# Fitting a minibinder to a TerB family protein

The surface this binder covers is built from helices and their neighboring loops, with exposed hydrophobic side chains, scattered charges and backbone groups free to form hydrogen bonds. It belongs to a TerB family tellurite resistance protein from the Bacteroidota/Chlorobiota group, and the sequence here may be a single domain.

Target sequence: MKINVIDGSNYFKGLLLLIRKDKEITEEEVALMKRIGRKLGFDPEFCDDAVREILDNQYIVDEPPIFSSKELAYRFIKDGIKLAFSDARLHPFEEQWLKHTAEKNGIDPGIFSDELKKVFDRNFSSSRLEIDDISIEF

Starting binder, 68 residues: SKAEIAELYIPGEFLVDTFENKGTVPKARVERVKNSLERLLAEEELIESDERDVKKTIQQLKETIKKL

Structure prediction before any mutation:
Amino acid sequence: MKINVIDGSNYFKGLLLLIRKDKEITEEEVALMKRIGRKLGFDPEFCDDAVREILDNQYIVDEPPIFSSKELAYRFIKDGIKLAFSDARLHPFEEQWLKHTAEKNGIDPGIFSDELKKVFDRNFSSSRLEIDDISIEF
Amino acid sequence: SKAEIAELYIPGEFLVDTFENKGTVPKARVERVKNSLERLLAEEELIESDERDVKKTIQQLKETIKKL
């Protein structure tokens, strides 16, 4: 899937906002965000700075991302749910934020619930993400 | 490059949020964002872009920097 640079930026920022809600940010989550940023074509130093800023700056607004397509938003929700389950827990703040993000992108609440159940019933430690099949069109 | 657009866009939004919610932004951060913006505006890629959201974000960033 090819996406524009703004959609790619909002995808990256949105995942950063999500992991910020988890007070115990793991080294694995940091490495994952760096991998995602490199996949999207961002400089490694930029990725480091973005991760540090989102975690340390409480004044950054926690606004749900809005994507140019429902298909991209659906992929974002799938990735968000996988990340939220990374420690075999789903924090209420992460679930509520993802549900709200889905609604703002026109994703049916039933579809959101179905994706939660799929991840709960599967292997929580899956390393494959939807973003692995996404690239920014330059 | 379009990667440079994202590398302005994200820190630009962080700067706007910080200014709007805190009222101040560290001068070093303002200067880094200003330098990135000036460099990107000098490139033909932005001039050739019809991306409405990019232009809107840049205008908002310019207005926020003016207030700093």
């Amino acid at each position: 899937m090819k996406i524009n640079v703004i959609d790619g930026s909002n995808y990256f920022k949105g995942l950063l906002l999500l992991i910020r809600k988890d007070k115990e940010i793991t080294e694995e989550e940091v490495a994952l965000m760096k991998r995602i940023g490199r996949k999207l074509g961002f400089d490694p130093e930029f990725c480091d700075d973005a991760v540090r800023e989102i975690l340390d700056n409480q004044y950054i607004v926690d606004e749900p991302p809005i994507f140019s397509s429902k298909e991209l938003a659906y992929r974002f929700i799938k990735d968000g749910i996988k990340l939220a389950f990374s420690d075999a827990r789903l924090h209420p703040f992460e679930e509520q934020w993802l549900k709200h993000t889905a609604e703002k992108n026109g994703i049916d609440p039933g579809i959101f619930s179905d994706e939660l159940k799929k991840v709960f019933d599967r292997n929580f430690s899956s390393s494959r993400l939807e973003i692995d099949d996404i690239s920014i069109e330059f | 490059s379009k990667a440079e657009i994202a590398e302005l866009y994200i820190p630009g939004e962080f700067l706007v949020d910080t200014f709007e919610n805190k009222g101040t932004v560290p001068k070093a951060r303002v200067e880094r964002v200003k330098n990135s913006l000036e460099r990107l505006l000098a490139e033909e890629e932005l001039i050739e872009s019809d991306e409405r959201d990019v232009k809107k974000t840049i205008q908002q960033l310019k207005e926020t920097i003016k207030k700093l």

The binder's first helix supplies most of the starting interface, running past the target's F42, F46 and K13 toward Y59, I60 and V61. Its third helix meets the target's I6.

Every verdict on binding rests on computed assessments of predicted structures, and nothing is measured. Each trial alters the best design so far, called the baseline.

## Trial 1: E to D at position 13

The model suggests that E to D at position 13 leaves affinity about where it was. Both side chains form a salt bridge from the first helix to the target's K13, so the shorter acid apparently reaches far enough. The baseline keeps E13.

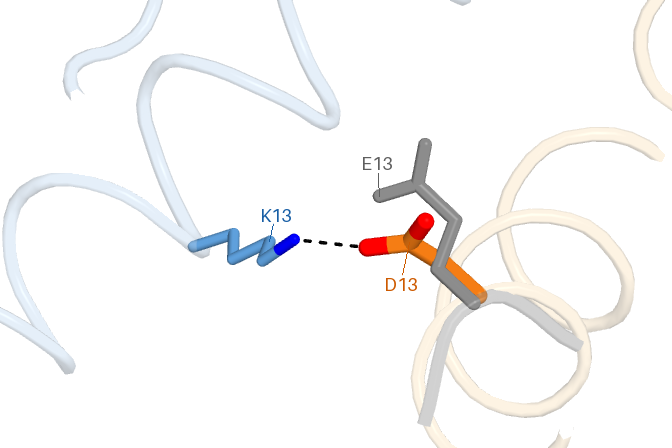
E to D at position 13 beside the target's K13, with the old side chain gray, the new one orange and the target's residues blue. Only one of the repeated predictions is pictured each time, with dashes for its possible hydrogen bonds; the text goes by what most predictions agree on, which may be fewer bonds.

## Trial 2: D to E at position 53

Against the baseline, D to E at position 53 is predicted to make a far better binder. This third-helix residue rests against the target's I6 either way, and the differences appear around it. Binder I47 and D50 now meet the target's N4, and D50 hydrogen bonds to the backbone of the target's V5.

The longer side chain may seat this region better, outweighing a lost hydrogen bond from binder Y9 to target N10 and a lost salt bridge from binder R29 to target E53. The change is carried forward.

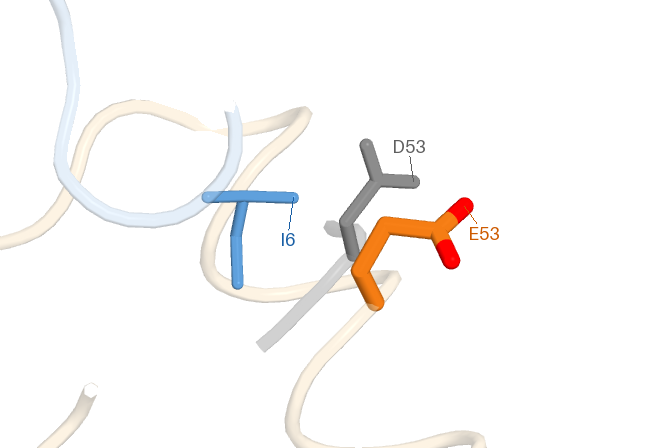
D to E at position 53, with the target's I6.

## Trial 3: A to L at position 6

Relative to the baseline, A to L at position 6 is predicted to strongly disfavor complex formation. Alanine in the first helix touches the target's F42, while leucine also reaches its V5 and S9. Binder D50 even gains a hydrogen bond to the backbone of target I6. The added contacts do not explain the drop, though leucine may crowd a spot where the helix needs to lie close. Alanine stays.

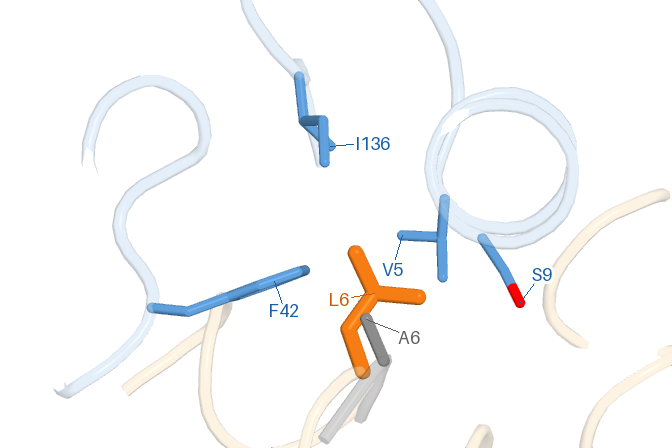
A to L at position 6, with the target's V5, S9, F42 and I136.

## Trial 4: K to R at position 22

Predicted binding after K to R at position 22 is on par with the baseline. This loop residue lies against the target's Y59 in both versions, as one might expect of two long, positively charged side chains. The change is not kept.

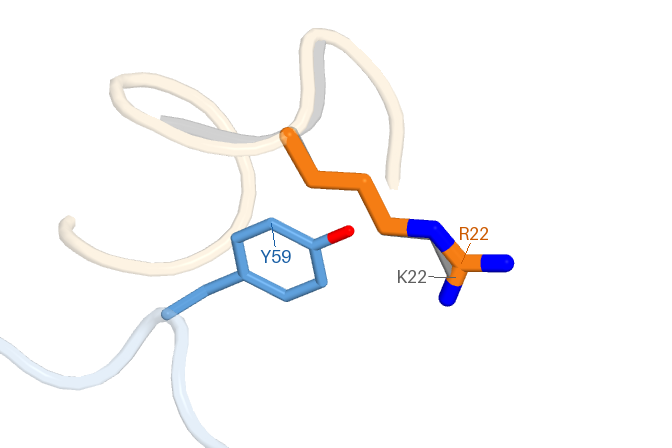
K to R at position 22, with the target's Y59.

## Trial 5: E to L at position 13, D to N at position 17

E to L at position 13 with D to N at position 17 leaves the binder's modelled hold looser. Leucine touches the target's K13 but cannot form the salt bridge. Asparagine keeps the hydrogen bond to the backbone of target V61 while losing target I60. Removing negative charge near the lysine is a plausible cause, though neither change is isolated. Both are dropped.

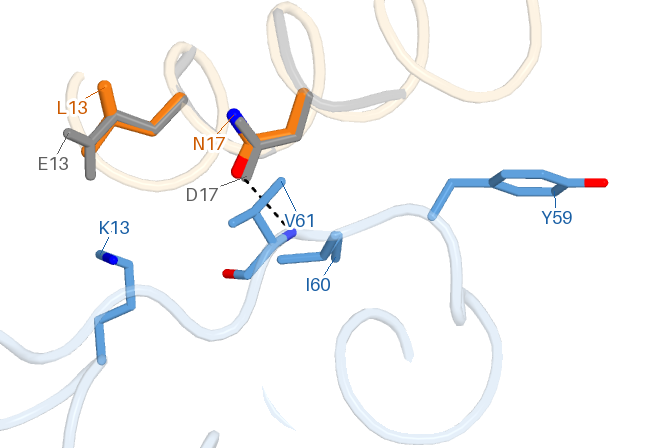
E to L at position 13 and D to N at position 17, with the target's K13, Y59, I60 and V61.

## Trial 6: K to Y at position 22

The model suggests that K to Y at position 22 leaves affinity essentially unchanged. Tyrosine takes over lysine's contact with the target's Y59. The positive charge therefore seems dispensable, and pairing aromatic rings brings no evident reward. The baseline stands.

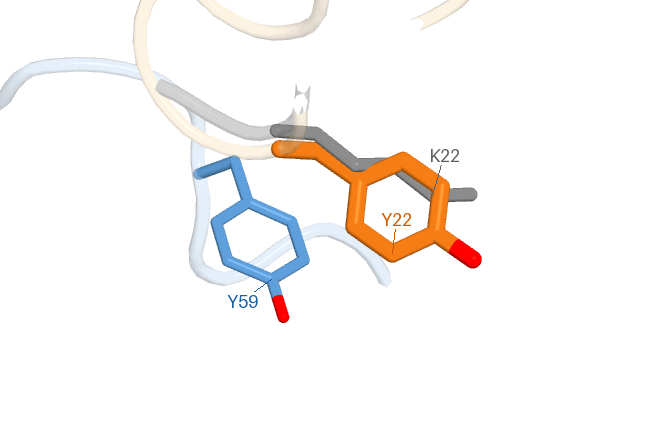
K to Y at position 22, with the target's Y59.

## Trial 7: V to W at position 54

V to W at position 54 is predicted to make a much poorer binder. Valine in the third helix only grazes the target's I6, and tryptophan finds no lasting contact. Binder I47 loses target N4, and binder D50 loses target V5, hydrogen bond included, although the salt bridge from binder R29 to target E53 returns. The bulky ring may unseat its neighbors. Valine stays.

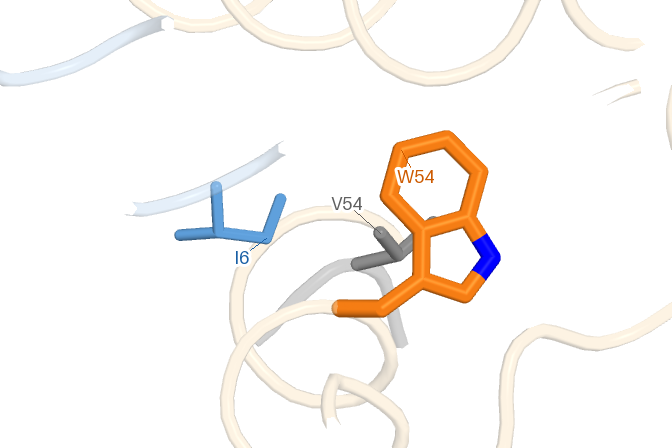
V to W at position 54, with the target's I6.

## Trial 8: P to Q at position 11, Q to A at position 59

In the model, P to Q at position 11 with Q to A at position 59 seems to favor complex formation. Position 11 touches the target's F46 before and after, while position 59 in the third helix stays off the interface. Along the first helix, A3 gains target G41, I5 gains target V5, and the backbone of A6 hydrogen bonds to target S9.

Replacing a helix-distorting proline may let the helix settle, but alanine also favors helices and could contribute. Both changes enter the baseline.

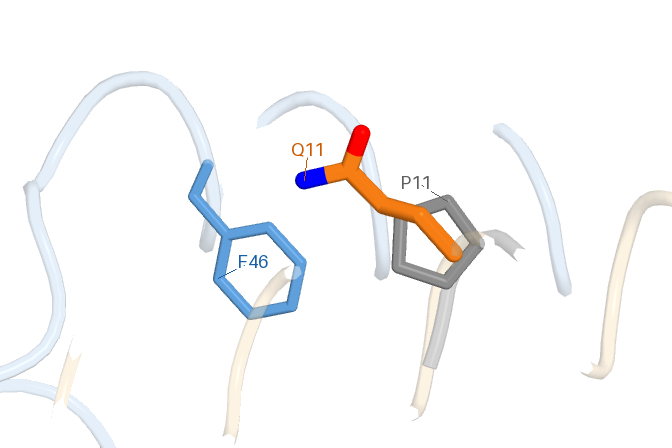
P to Q at position 11, with the target's F46.

## Trial 9: Y to L at position 9, K to V at position 22

Computed binding after Y to L at position 9 and K to V at position 22 roughly matches the baseline. Leucine keeps tyrosine's contact with target S9 but loses target I6, and valine still meets target Y59. New contacts from binder A6 to target S9 and binder I10 to target K13 may compensate. Neither change is kept.

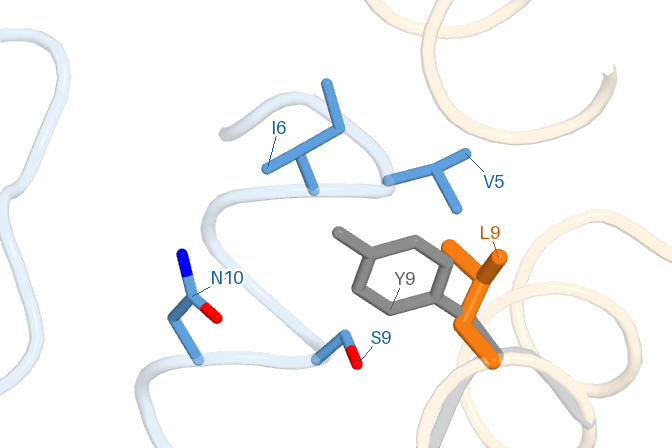
Y to L at position 9, with the target's V5, I6, S9 and N10.

## Trial 10: E to D at position 7, D to E at position 50

E to D at position 7 with D to E at position 50 loosens the predicted hold on the target. The shorter acid at position 7 keeps target F46 but loses F42 and the hydrogen bond to the target's D43 backbone. The longer acid at position 50 still bonds to the backbone of target V5, but no longer to that of I6. Charge is conserved, so reach probably matters at one or both sites. The baseline stands.

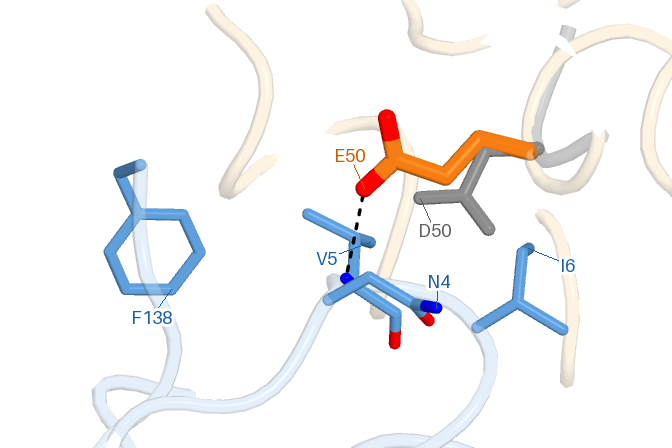
D to E at position 50, with the target's N4, V5, I6 and F138.

## Trial 11: E to G at position 44, E to I at position 45

The model suggests that E to G at position 44 with E to I at position 45 leaves affinity about the same. Neither loop position engages the target steadily, before or after. Binder K2 picks up target E137 and binder L46 meets target V5, while binder I47 loses target N4, with no apparent net benefit. The changes are set aside.

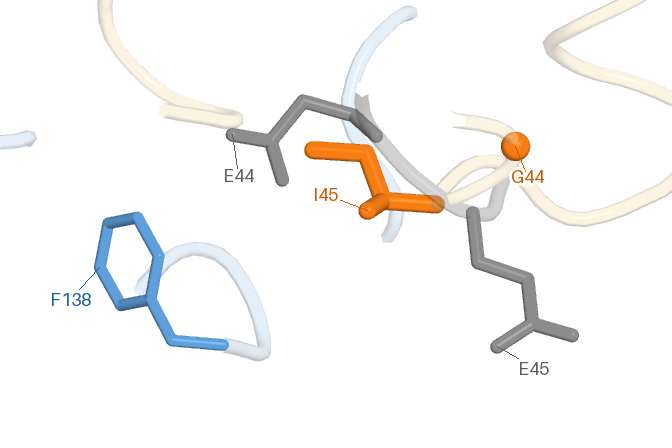
E to G at position 44 and E to I at position 45, with the target's F138.

## Trial 12: D to W at position 17, E to I at position 53

Against the baseline, D to W at position 17 with E to I at position 53 is predicted to give a poorer binder. Tryptophan lies against the target's K13, I60 and V61 but gives up aspartate's hydrogen bond to the V61 backbone. Isoleucine preserves the contact with target I6. Hydrophobic bulk may be a poor trade for that bond, though either change could be responsible. Both are dropped.

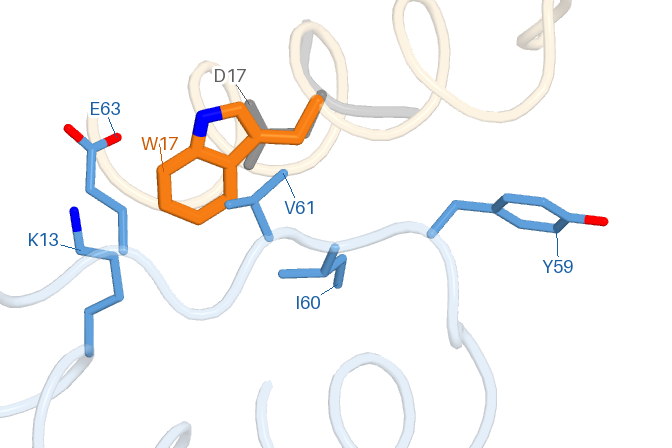
D to W at position 17, with the target's K13, Y59, I60, V61 and E63.

## Trial 13: E to G at position 44

On its own, E to G at position 44 seems to leave modelled complex formation unaffected. The loop residue remains off the interface. Binder K2 again gains a hydrogen bond to the backbone of target E137, a reminder that an extra bond need not improve a prediction. The baseline keeps glutamate.

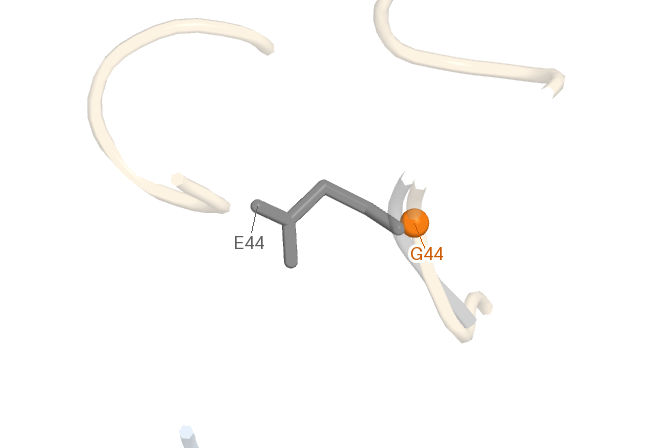
E to G at position 44, with no target residue close enough to draw.

## Trial 14: F to W at position 14, R to E at position 52

Expected binding after F to W at position 14 and R to E at position 52 is level with the baseline. Phenylalanine in the first helix nestles among the target's K13, A50, E53, I54 and I60. Tryptophan keeps them all and adds target L16, so the site appears to accept a larger ring. Position 52 in the third helix has no stable target contact with either charge. Neither change is adopted.

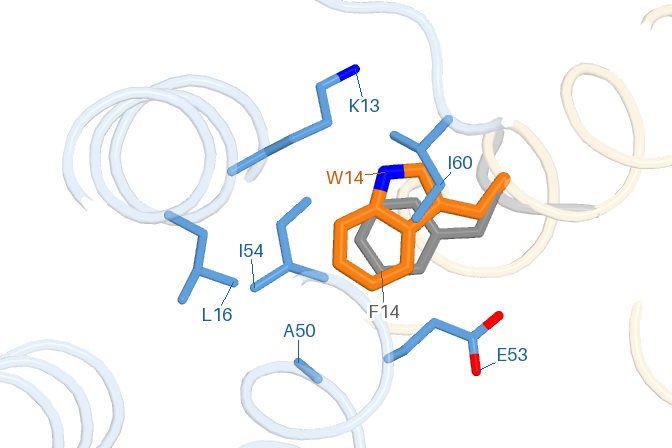
F to W at position 14, with the target's K13, L16, A50, E53, I54 and I60.

## Trial 15: L to A at position 15, V to P at position 25

L to A at position 15 with V to P at position 25 tightens the binder's predicted hold. Neither residue, in the first helix and the following loop respectively, contacts the target steadily in either form. Nearby, binder D17 gains a salt bridge to target K13, and binder T18 meets target Y59 as binder K22 leaves it. The effect is probably indirect, perhaps a repositioning of the helix end. Both changes are carried forward.

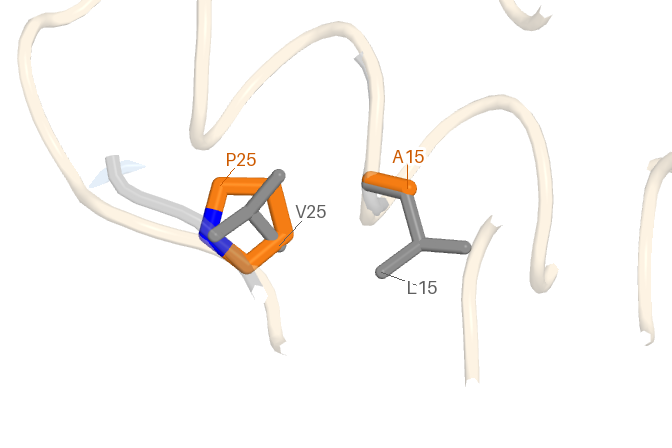
L to A at position 15 and V to P at position 25, with no target residue close enough to draw.

## Trial 16: E to Q at position 13, F to M at position 14

The model suggests that E to Q at position 13 with F to M at position 14 lowers affinity. Neutral glutamine loses the salt bridge and only brushes target K13. Methionine retains the target's E53 and I60 but lacks the ring's contacts with K13, A50 and I54. Lost charge, a less well filled site or both could account for it. The baseline stands.

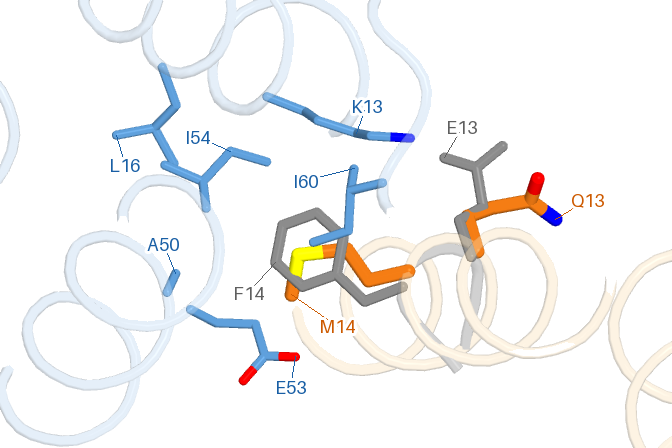
E to Q at position 13 and F to M at position 14, with the target's K13, L16, A50, E53, I54 and I60.

## Trial 17: A to P at position 3, T to I at position 64

A to P at position 3 with T to I at position 64 is predicted to give an equivalent binder. Proline meets the target's G41 and F42 just as alanine does, and is probably tolerated because it sits in the helix's first turn. Position 64 in the third helix stays clear of the target. Neither change is kept.

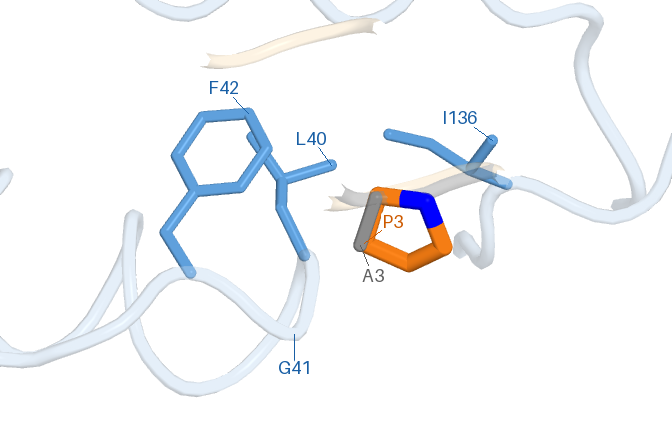
A to P at position 3, with the target's L40, G41, F42 and I136.

## Trial 18: I to V at position 10, D to P at position 50

In the model, I to V at position 10 with D to P at position 50 strongly disfavors complex formation. Valine keeps the target's S9 and F46 but falls short of F12. Proline loses all of aspartate's hydrogen bonds, to target N4 and the backbone of V5 and I6, and the binder's I47 and E53 lose their contacts too. This suggests that the start of the third helix comes unanchored, although valine may share the blame. Both changes are dropped.

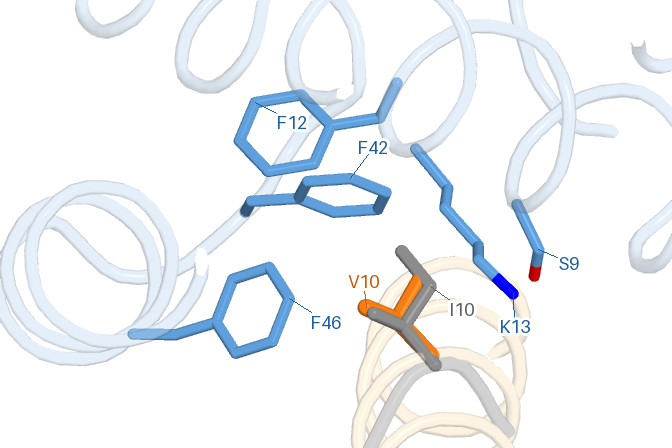
I to V at position 10, with the target's S9, F12, K13, F42 and F46.

## Trial 19: E to A at position 13, D to E at position 50

Predicted binding after E to A at position 13 and D to E at position 50 is far worse than the baseline's. Alanine forfeits the salt bridge and hardly reaches target K13. Glutamate keeps the hydrogen bond to the target's V5 backbone but loses those to N4 and the I6 backbone. Weakening separate polar anchors at once may explain the size of the drop. The baseline stands.

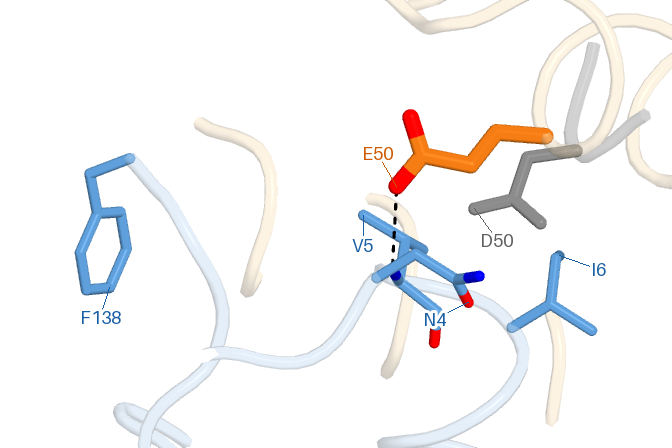
D to E at position 50, with the target's N4, V5, I6 and F138.

## The resulting design

The best design is the baseline set in trial 15. It carries P to Q at position 11, L to A at position 15, V to P at position 25, D to E at position 53 and Q to A at position 59. It is predicted to bind far better than the starting design, with a confidently modelled interface.

Final sequence: SKAEIAELYIQGEFAVDTFENKGTPPKARVERVKNSLERLLAEEELIESDEREVKKTIAQLKETIKKL

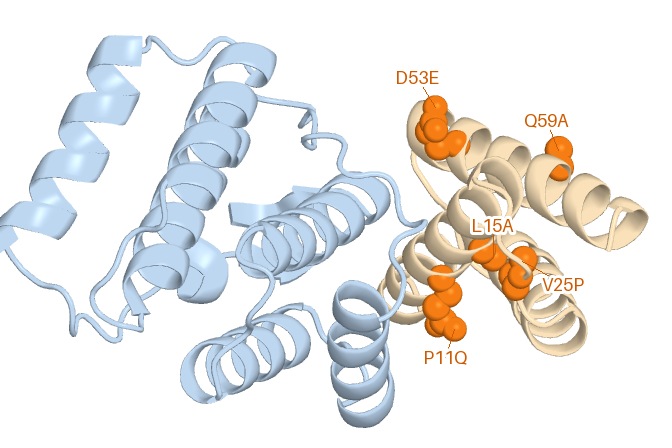
The final complex, with the target pale blue, the binder pale orange and side chains that differ from the start as orange spheres.

## What this target wants from a binder

The predictions favor a first helix that lies close to the target, with a small alanine at position 6 against target F42. Binder I10 covers the target's F12 and F46, and an aromatic ring at position 14, either F or W, fills the site around the target's A50, I54 and I60.

Around that core, the favored designs place acids. Either E or D at position 13 pairs with target K13, while binder E7, D17 and D50 hydrogen bond to the target's backbone at D43, at V61, and at V5 and I6, respectively. The case for those acids at positions 7, 17 and 50 comes from paired changes. The clearest single preference is E over D at binder position 53, beside target I6.

Positions 22 and 44 appear tolerant, yet residues off the interface can matter, as the favored pair of binder A15 and P25 suggests. Binder Q11 and A59 are likewise favored together. The predictions argue against leucine at position 6 and tryptophan at position 54, probably for their bulk, and less directly against neutralizing position 13 or replacing the aspartates at positions 17 and 50.